The target is a bacterial DUF995 domain-containing protein.

Target sequence: MIRKLFISNLLLLLAFGFTAAAQQRTVINSNYAKKKLLGRHMFSLQWISWKYFGRAYVRQKSGVLYLTGEQKGRGNDDYLKIDGVITEVNRYNFKFDGKVTTRVSHNNHGEPCVREGEMTFAITKRRKYWRLQQMQSPCGSETDYIDIYMRR

Starting nanobody, numbered sequentially along the chain: QVQLQESGGGLVQAGGSLRLSCTTSGRTDDVLVESWFRQAPGEEREFVGAIWVDTGKTDYADSVKGRFTISRDNAKNTFYLQMNSLKTEDTAVYYCAALVYDEDSDDLLSLYWGQGTQVTVSS

The two are predicted to dock like this:
Amino acid sequence: MIRKLFISNLLLLLAFGFTAAAQQRTVINSNYAKKKLLGRHMFSLQWISWKYFGRAYVRQKSGVLYLTGEQKGRGNDDYLKIDGVITEVNRYNFKFDGKVTTRVSHNNHGEPCVREGEMTFAITKRRKYWRLQQMQSPCGSETDYIDIYMRR
Amino acid sequence: QVQLQESGGGLVQAGGSLRLSCTTSGRTDDVLVESWFRQAPGEEREFVGAIWVDTGKTDYADSVKGRFTISRDNAKNTFYLQMNSLKTEDTAVYYCAALVYDEDSDDLLSLYWGQGTQVTVSS
Repeated sequence: MIRKLFISNLLLLLAFGFTAAAQQRTVINSNYAKKKLLGRHMFSLQWISWKYFGRAYVRQKSGVLYLTGEQKGRGNDDYLKIDGVITEVNRYNFKFDGKVTTRVSHNNHGEPCVREGEMTFAITKRRKYWRLQQMQSPCGSETDYIDIYMRR
Repeated sequence: QVQLQESGGGLVQAGGSLRLSCTTSGRTDDVLVESWFRQAPGEEREFVGAIWVDTGKTDYADSVKGRFTISRDNAKNTFYLQMNSLKTEDTAVYYCAALVYDEDSDDLLSLYWGQGTQVTVSS
């Protein structure tokens, strides 16, 4: 009876000790694409503005690429936000795990729309941006064009 | 650099239609948005409408929604403003413009303008 209690207490200690996981490192399959991703980018949802863009930032810390960004509407309450981690970098796409939030006054009754979880941003047709591949809005019938523009 | 040239302006009766054209040339591969503005005498230049080159998505000023349509022809580097149900208050000089991603500057956007074309709507 006492030996079972010690094993049970040890398993609880191990469970508490091993439930805190470090953020997984970003898998880099293309150093060229990683170089293009690091730093500051123009960031846009085509619904918000035709004449000004937001900003996104890719920053490396402890082997993890973090992606944050925002575009705000002017004269309205519209916005685009992104916050999360890049889990994998390939020549023509990257995998993202996090949150993308959109609010456009004439979409979703003016309420925020959230994409959360795994997403893919890809370059297609030799364009100079990564486009979110989950383009169909989860909150309506519209297509969202969300782009991170390559920098020089 | 990007050059823009408008054409198709003229005199039209109220209720009529007119189609403006804008031809772009130069470094057009980095054009993101093509747009139309107008300026009436004694007034500031105002936005009319825009089209995203890569998706064809459009946006319009409230004063022209349902009457004006922007389109483009990729093969000709030309975009258009179709103006229907014209009113006398549509009288203005119409300008085309292009918003360009400038890869050679630190994430700068550059806006290029045409020279303008007169549209006159008579009653």

All structures and effects on binding here are computed predictions, not measurements, and may be mistaken.

The first round tried T55S in the binder's CDR2, which scored below the starting design. Serine kept threonine's hydrogen bond to target Q46 and its contact with target Y145, but no longer packed against Q46. The missing methyl group probably mattered, and a new salt bridge from binder D54 to target R127 did not compensate.

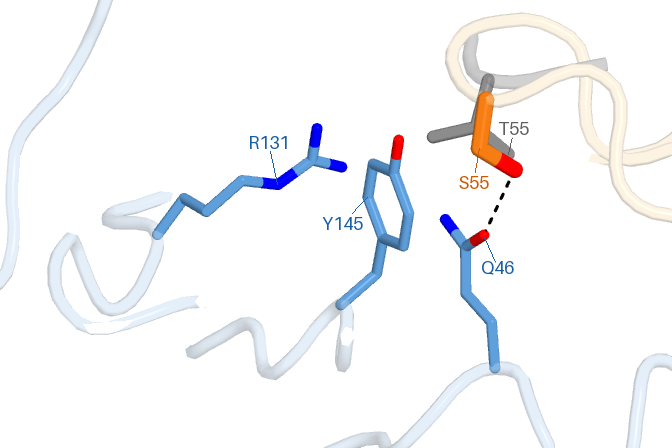
T55S beside target Q46, R131 and Y145, with the old side chain in gray, the new one in orange and target residues in blue. Throughout, dashed lines are the polar contacts of just the one model drawn; the text counts only contacts that most of the models share.

D104E, in CDR3, made no appreciable difference, so the starting design remained the incumbent. Aspartate had only grazed target R152, and the longer glutamate found no lasting partner.

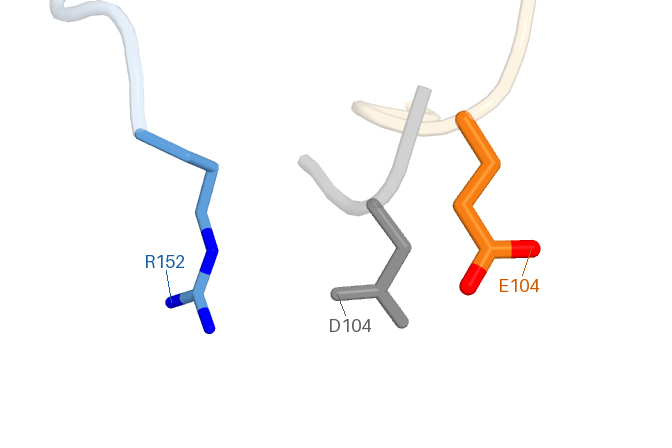
D104E near target R152.

L99Q, also in CDR3, scored level with the incumbent and was not kept. Leucine had rested against target K51, whereas glutamine hydrogen-bonded to that residue's backbone, and binder D59 gained contact with target W50. The exchange appeared to be an even one.

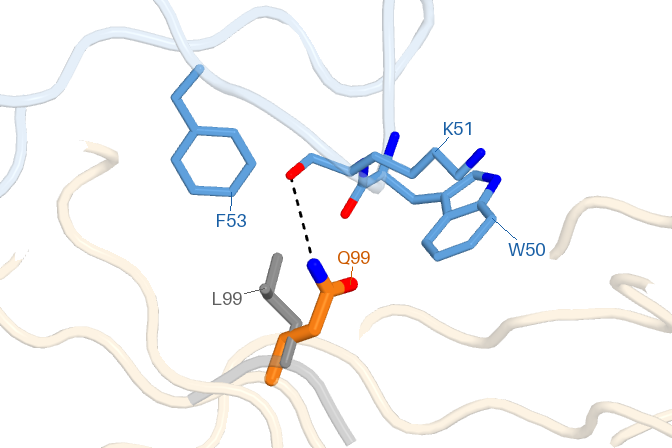
L99Q with target W50, K51 and F53.

The CDR2 pair W52N/D54A brought a large predicted loss. Binder W52 had lain against target Q46, W50 and F53, while D54 had hydrogen-bonded to target Q46 and Y129 and formed a salt bridge with R131. The variant could not be placed reliably, plausibly because it gave up a broad aromatic surface and a charged anchor together.

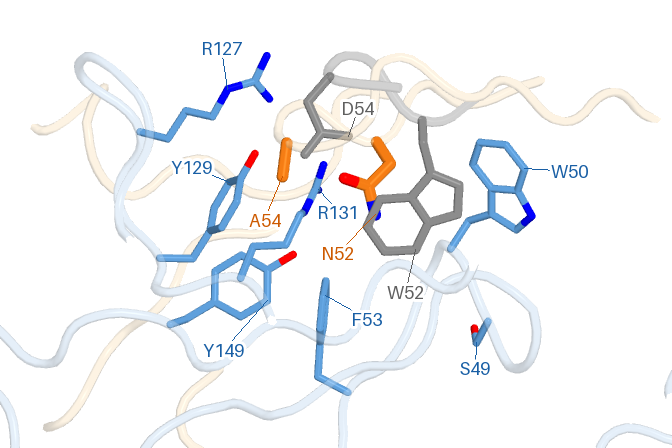
W52N/D54A among target S49, W50, F53, R127, Y129, R131 and Y149.

D54L/Y101F scored far below the incumbent, and its binding position was uncertain. Leucine could supply none of D54's polar bonds. In CDR3, phenylalanine retained the ring that had met target M42, but lacked the hydroxyl for a hydrogen bond to the backbone of target M150. Either replacement could have been responsible.

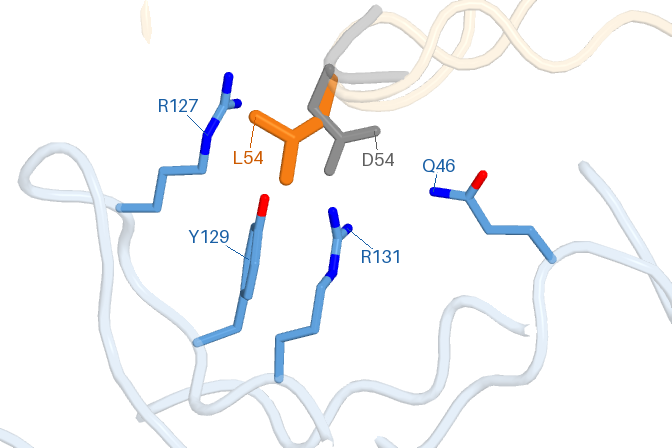
D54L, with the variant laid onto the earlier design's pose, beside target Q46, R127, Y129 and R131.

The next round, D104E/S110T in CDR3, gave a predicted gain and became the incumbent. Position 104 merely brushed target R152 before and after, and position 110 had no stable contact either way, so the contacts did not explain the result. Since D104E alone had been neutral, the benefit presumably came from S110T or the combination.

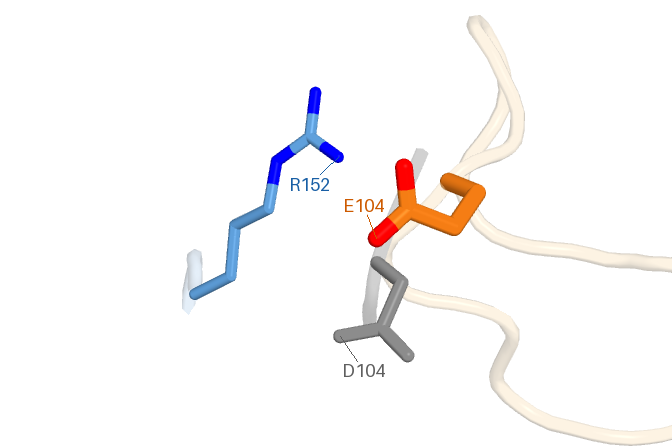
D104E alongside target R152.

V33I, in CDR1, scored far below this new incumbent. Both side chains met target W50, but binder T55 lost its packing against target Q46, as did binder Y101 against target K128. Binder R27 also approached the like-charged target R152, although binder E103 gained a hydrogen bond to that residue's backbone. One extra carbon in a snug site may have shifted the whole nanobody.

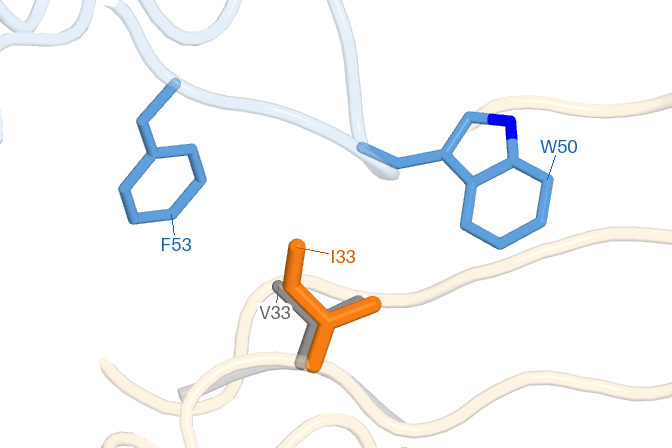
V33I with target W50 and F53.

V33W/A50L produced a large predicted loss. Binder V33 and A50, the latter in CDR2, had both sat against target W50, and enlarging them left no trustworthy model of the complex. The bulkier pair probably took up the room that the target's tryptophan needed.

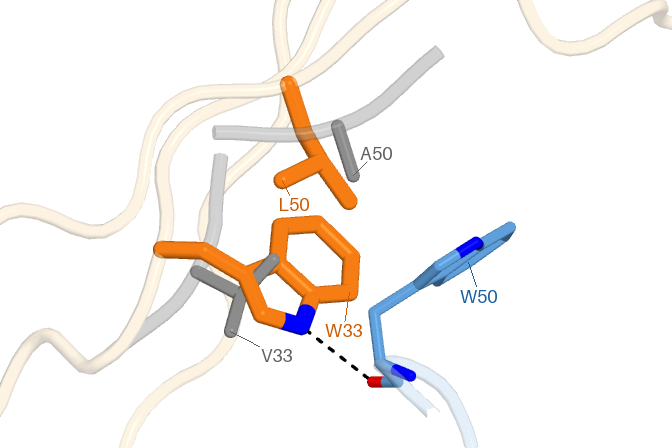
V33W/A50L around target W50.

With A50F/L109F, the design fell far below the incumbent. Binder F50 still touched target W50, while position 109 in CDR3 kept target F53 but traded M42 for K51. Binder E103 gained a hydrogen bond to the backbone of target R152. Crowding at the tryptophan or losing the methionine contact could explain the drop, but this round did not separate them.

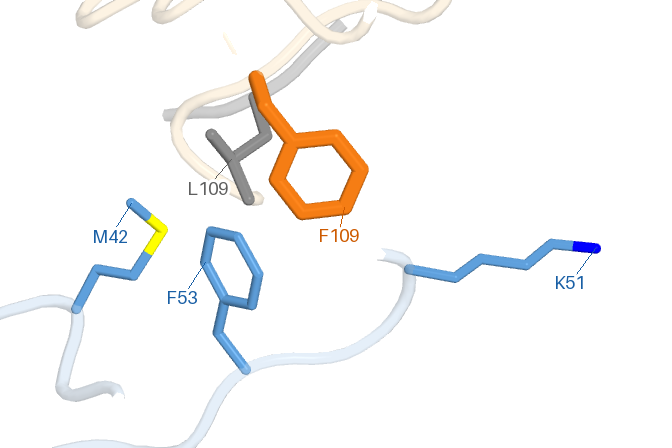
L109F with target M42, K51 and F53.

K57I, in CDR2, scored above the incumbent and was carried forward. Lysine had lain along target Q46 and W47, whereas isoleucine settled against W47 and Y145. A branched hydrocarbon likely suited these aromatic neighbors better than a flexible, charged chain.

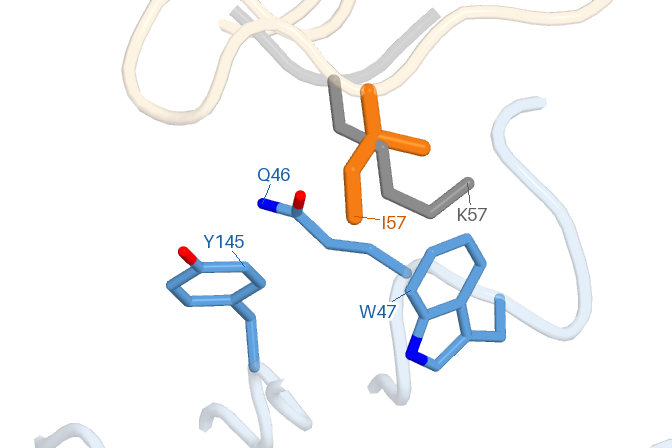
K57I beside target Q46, W47 and Y145.

Y101E led to a predicted loss. Tyrosine had contacted target M42, K128 and Y149 and hydrogen-bonded to the backbone of M150, but glutamate only skimmed K128 and Y149. A negative charge near the target's lysine was apparently no substitute for the ring and its hydroxyl.

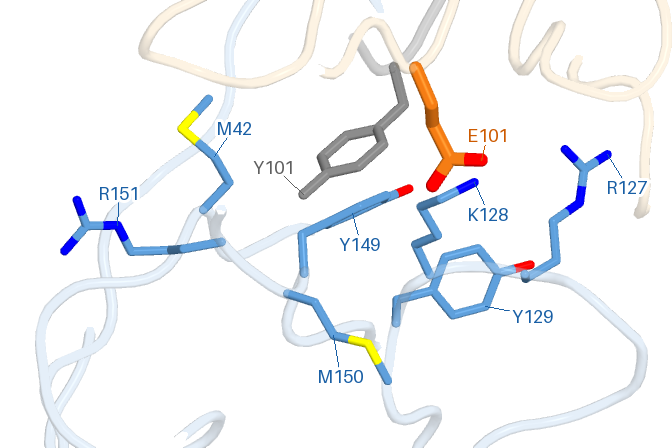
Y101E among target M42, R127, K128, Y129, Y149, M150 and R151.

E103Y/L111D, both in CDR3, yielded a predicted gain and took over as the incumbent. Position 103 gave up a salt bridge with target K128, but its tyrosine spread across target M150, R151 and R152 and hydrogen-bonded to K36 and the backbone of R151. Binder D59 also gained a hydrogen bond to target W50. Position 111 had no persistent contact in either form, making the tyrosine the likelier contributor, though it was never tested alone.

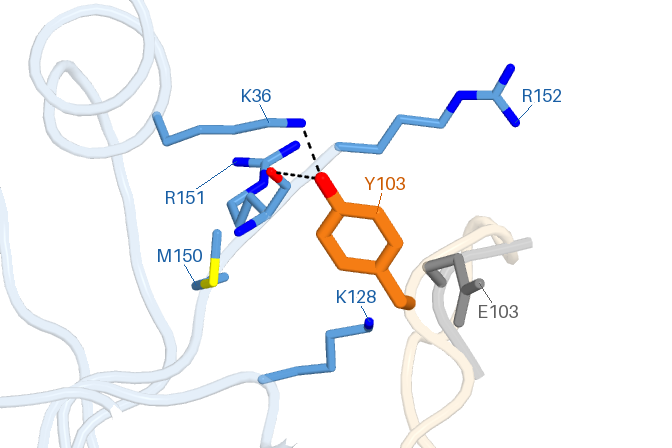
E103Y with target K36, K128, M150, R151 and R152.

L32M/T55E scored far below the incumbent, with no dependable bound arrangement. Binder L32, in CDR1, had leaned on target Y149, and T55 had fitted against target Q46 and Y145, hydrogen-bonding to the former. A longer, charged glutamate may have fitted poorly there, although methionine could also have contributed.

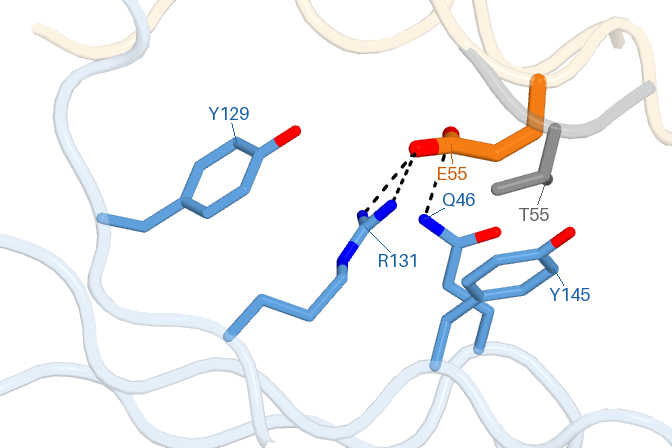
T55E near target Q46, Y129, R131 and Y145.

I57F/Y101S came with a large predicted loss. Phenylalanine kept target W47 but exchanged Y145 for Q46, and serine reduced Y101's contacts to a faint touch on target M42. Binder Y103 also lost its hydrogen bond to target K36 and its packing against M150. New contacts, including a salt bridge from binder D107 to target R55, did not make up the difference. Given Y101E, losing the ring was a likely cause, though I57F may have added to it.

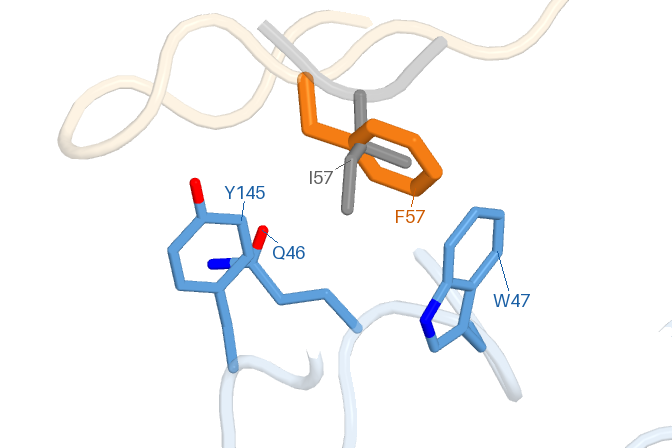
I57F beside target Q46, W47 and Y145.

D54G/L109F landed far below the incumbent and could not be positioned with confidence. Glycine removed the carboxylate that had linked target Q46, Y129 and R131, while phenylalanine added bulk where leucine had met target M42 and F53. Both positions had figured in earlier losses, always with a second replacement, so their shares remained unknown.

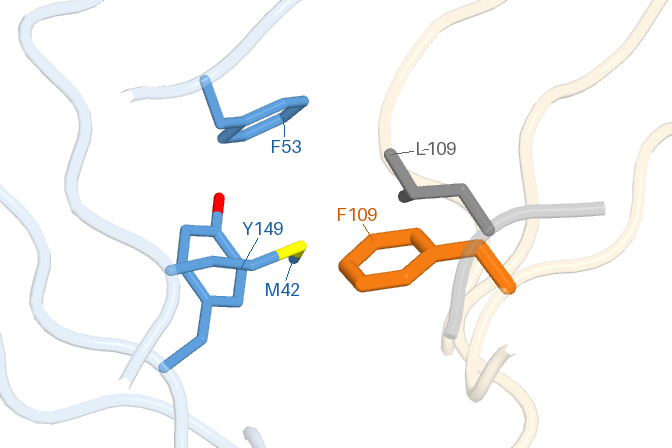
L109F, with the variant laid onto the earlier design's pose, beside target M42, F53 and Y149.

The reversion E104D scored about the same as the incumbent and was not adopted. A glancing contact with target R152 became a hydrogen bond from the binder's backbone. As before, the choice between the two acids seemed to matter little.

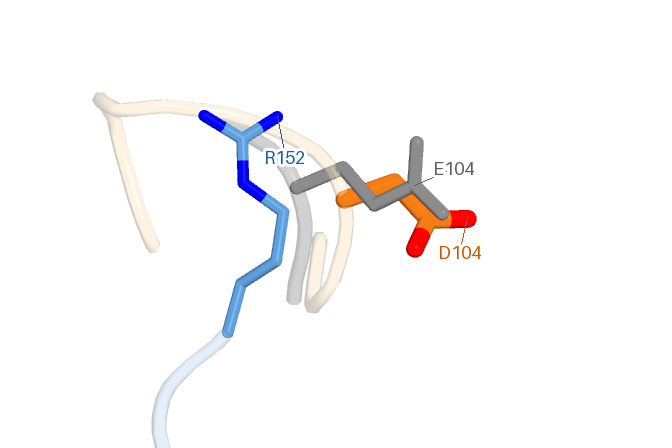
E104D near target R152.

The best design overall was therefore the one reached with E103Y/L111D. It carried K57I/E103Y/D104E/S110T/L111D, scored far above the start and had a confidently predicted interface.

Final nanobody: QVQLQESGGGLVQAGGSLRLSCTTSGRTDDVLVESWFRQAPGEEREFVGAIWVDTGITDYADSVKGRFTISRDNAKNTFYLQMNSLKTEDTAVYYCAALVYDYESDDLLTDYWGQGTQVTVSS

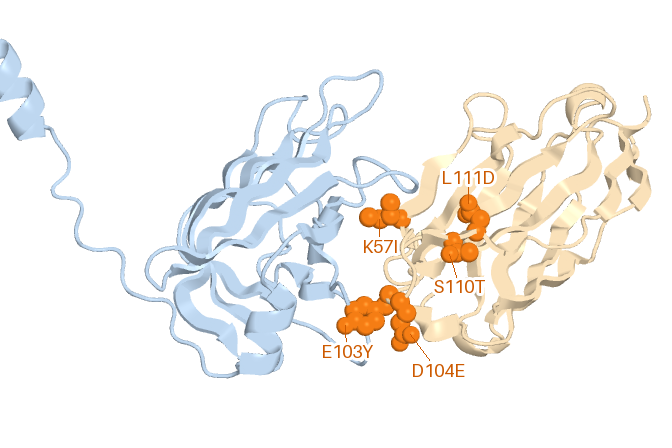
The whole final complex, with the target in pale blue, the binder in pale orange and the side chains that differ from the start as orange spheres.

The predictions favored a binder that cradled target W50 with compact side chains at V33 and A50, aromatic ones at W52 and framework F37 and F47, and a hydrogen bond from D59. Alongside, they favored aspartate at 54 for target Q46, Y129 and R131, threonine at 55 for Q46 and Y145, and hydrophobic isoleucine at 57 for W47 and Y145. Binder leucines 32 and 109 covered the target's Y149, M42 and F53, while tyrosines at 101 and 103 combined ring packing with hydrogen bonds to the backbone of target M150 and R151. The evidence was most direct at binder positions 33, 55, 57 and 101, which were changed singly. Elsewhere it rested on paired replacements or contacts alone.

Binder positions 99 and 104 tolerated the replacements tried. The predictions argued against adding bulk around target W50, even a single carbon at position 33, and against shortening binder T55 or removing the ring of Y101. Less directly, they also disfavored giving up binder W52 or D54 and enlarging L109.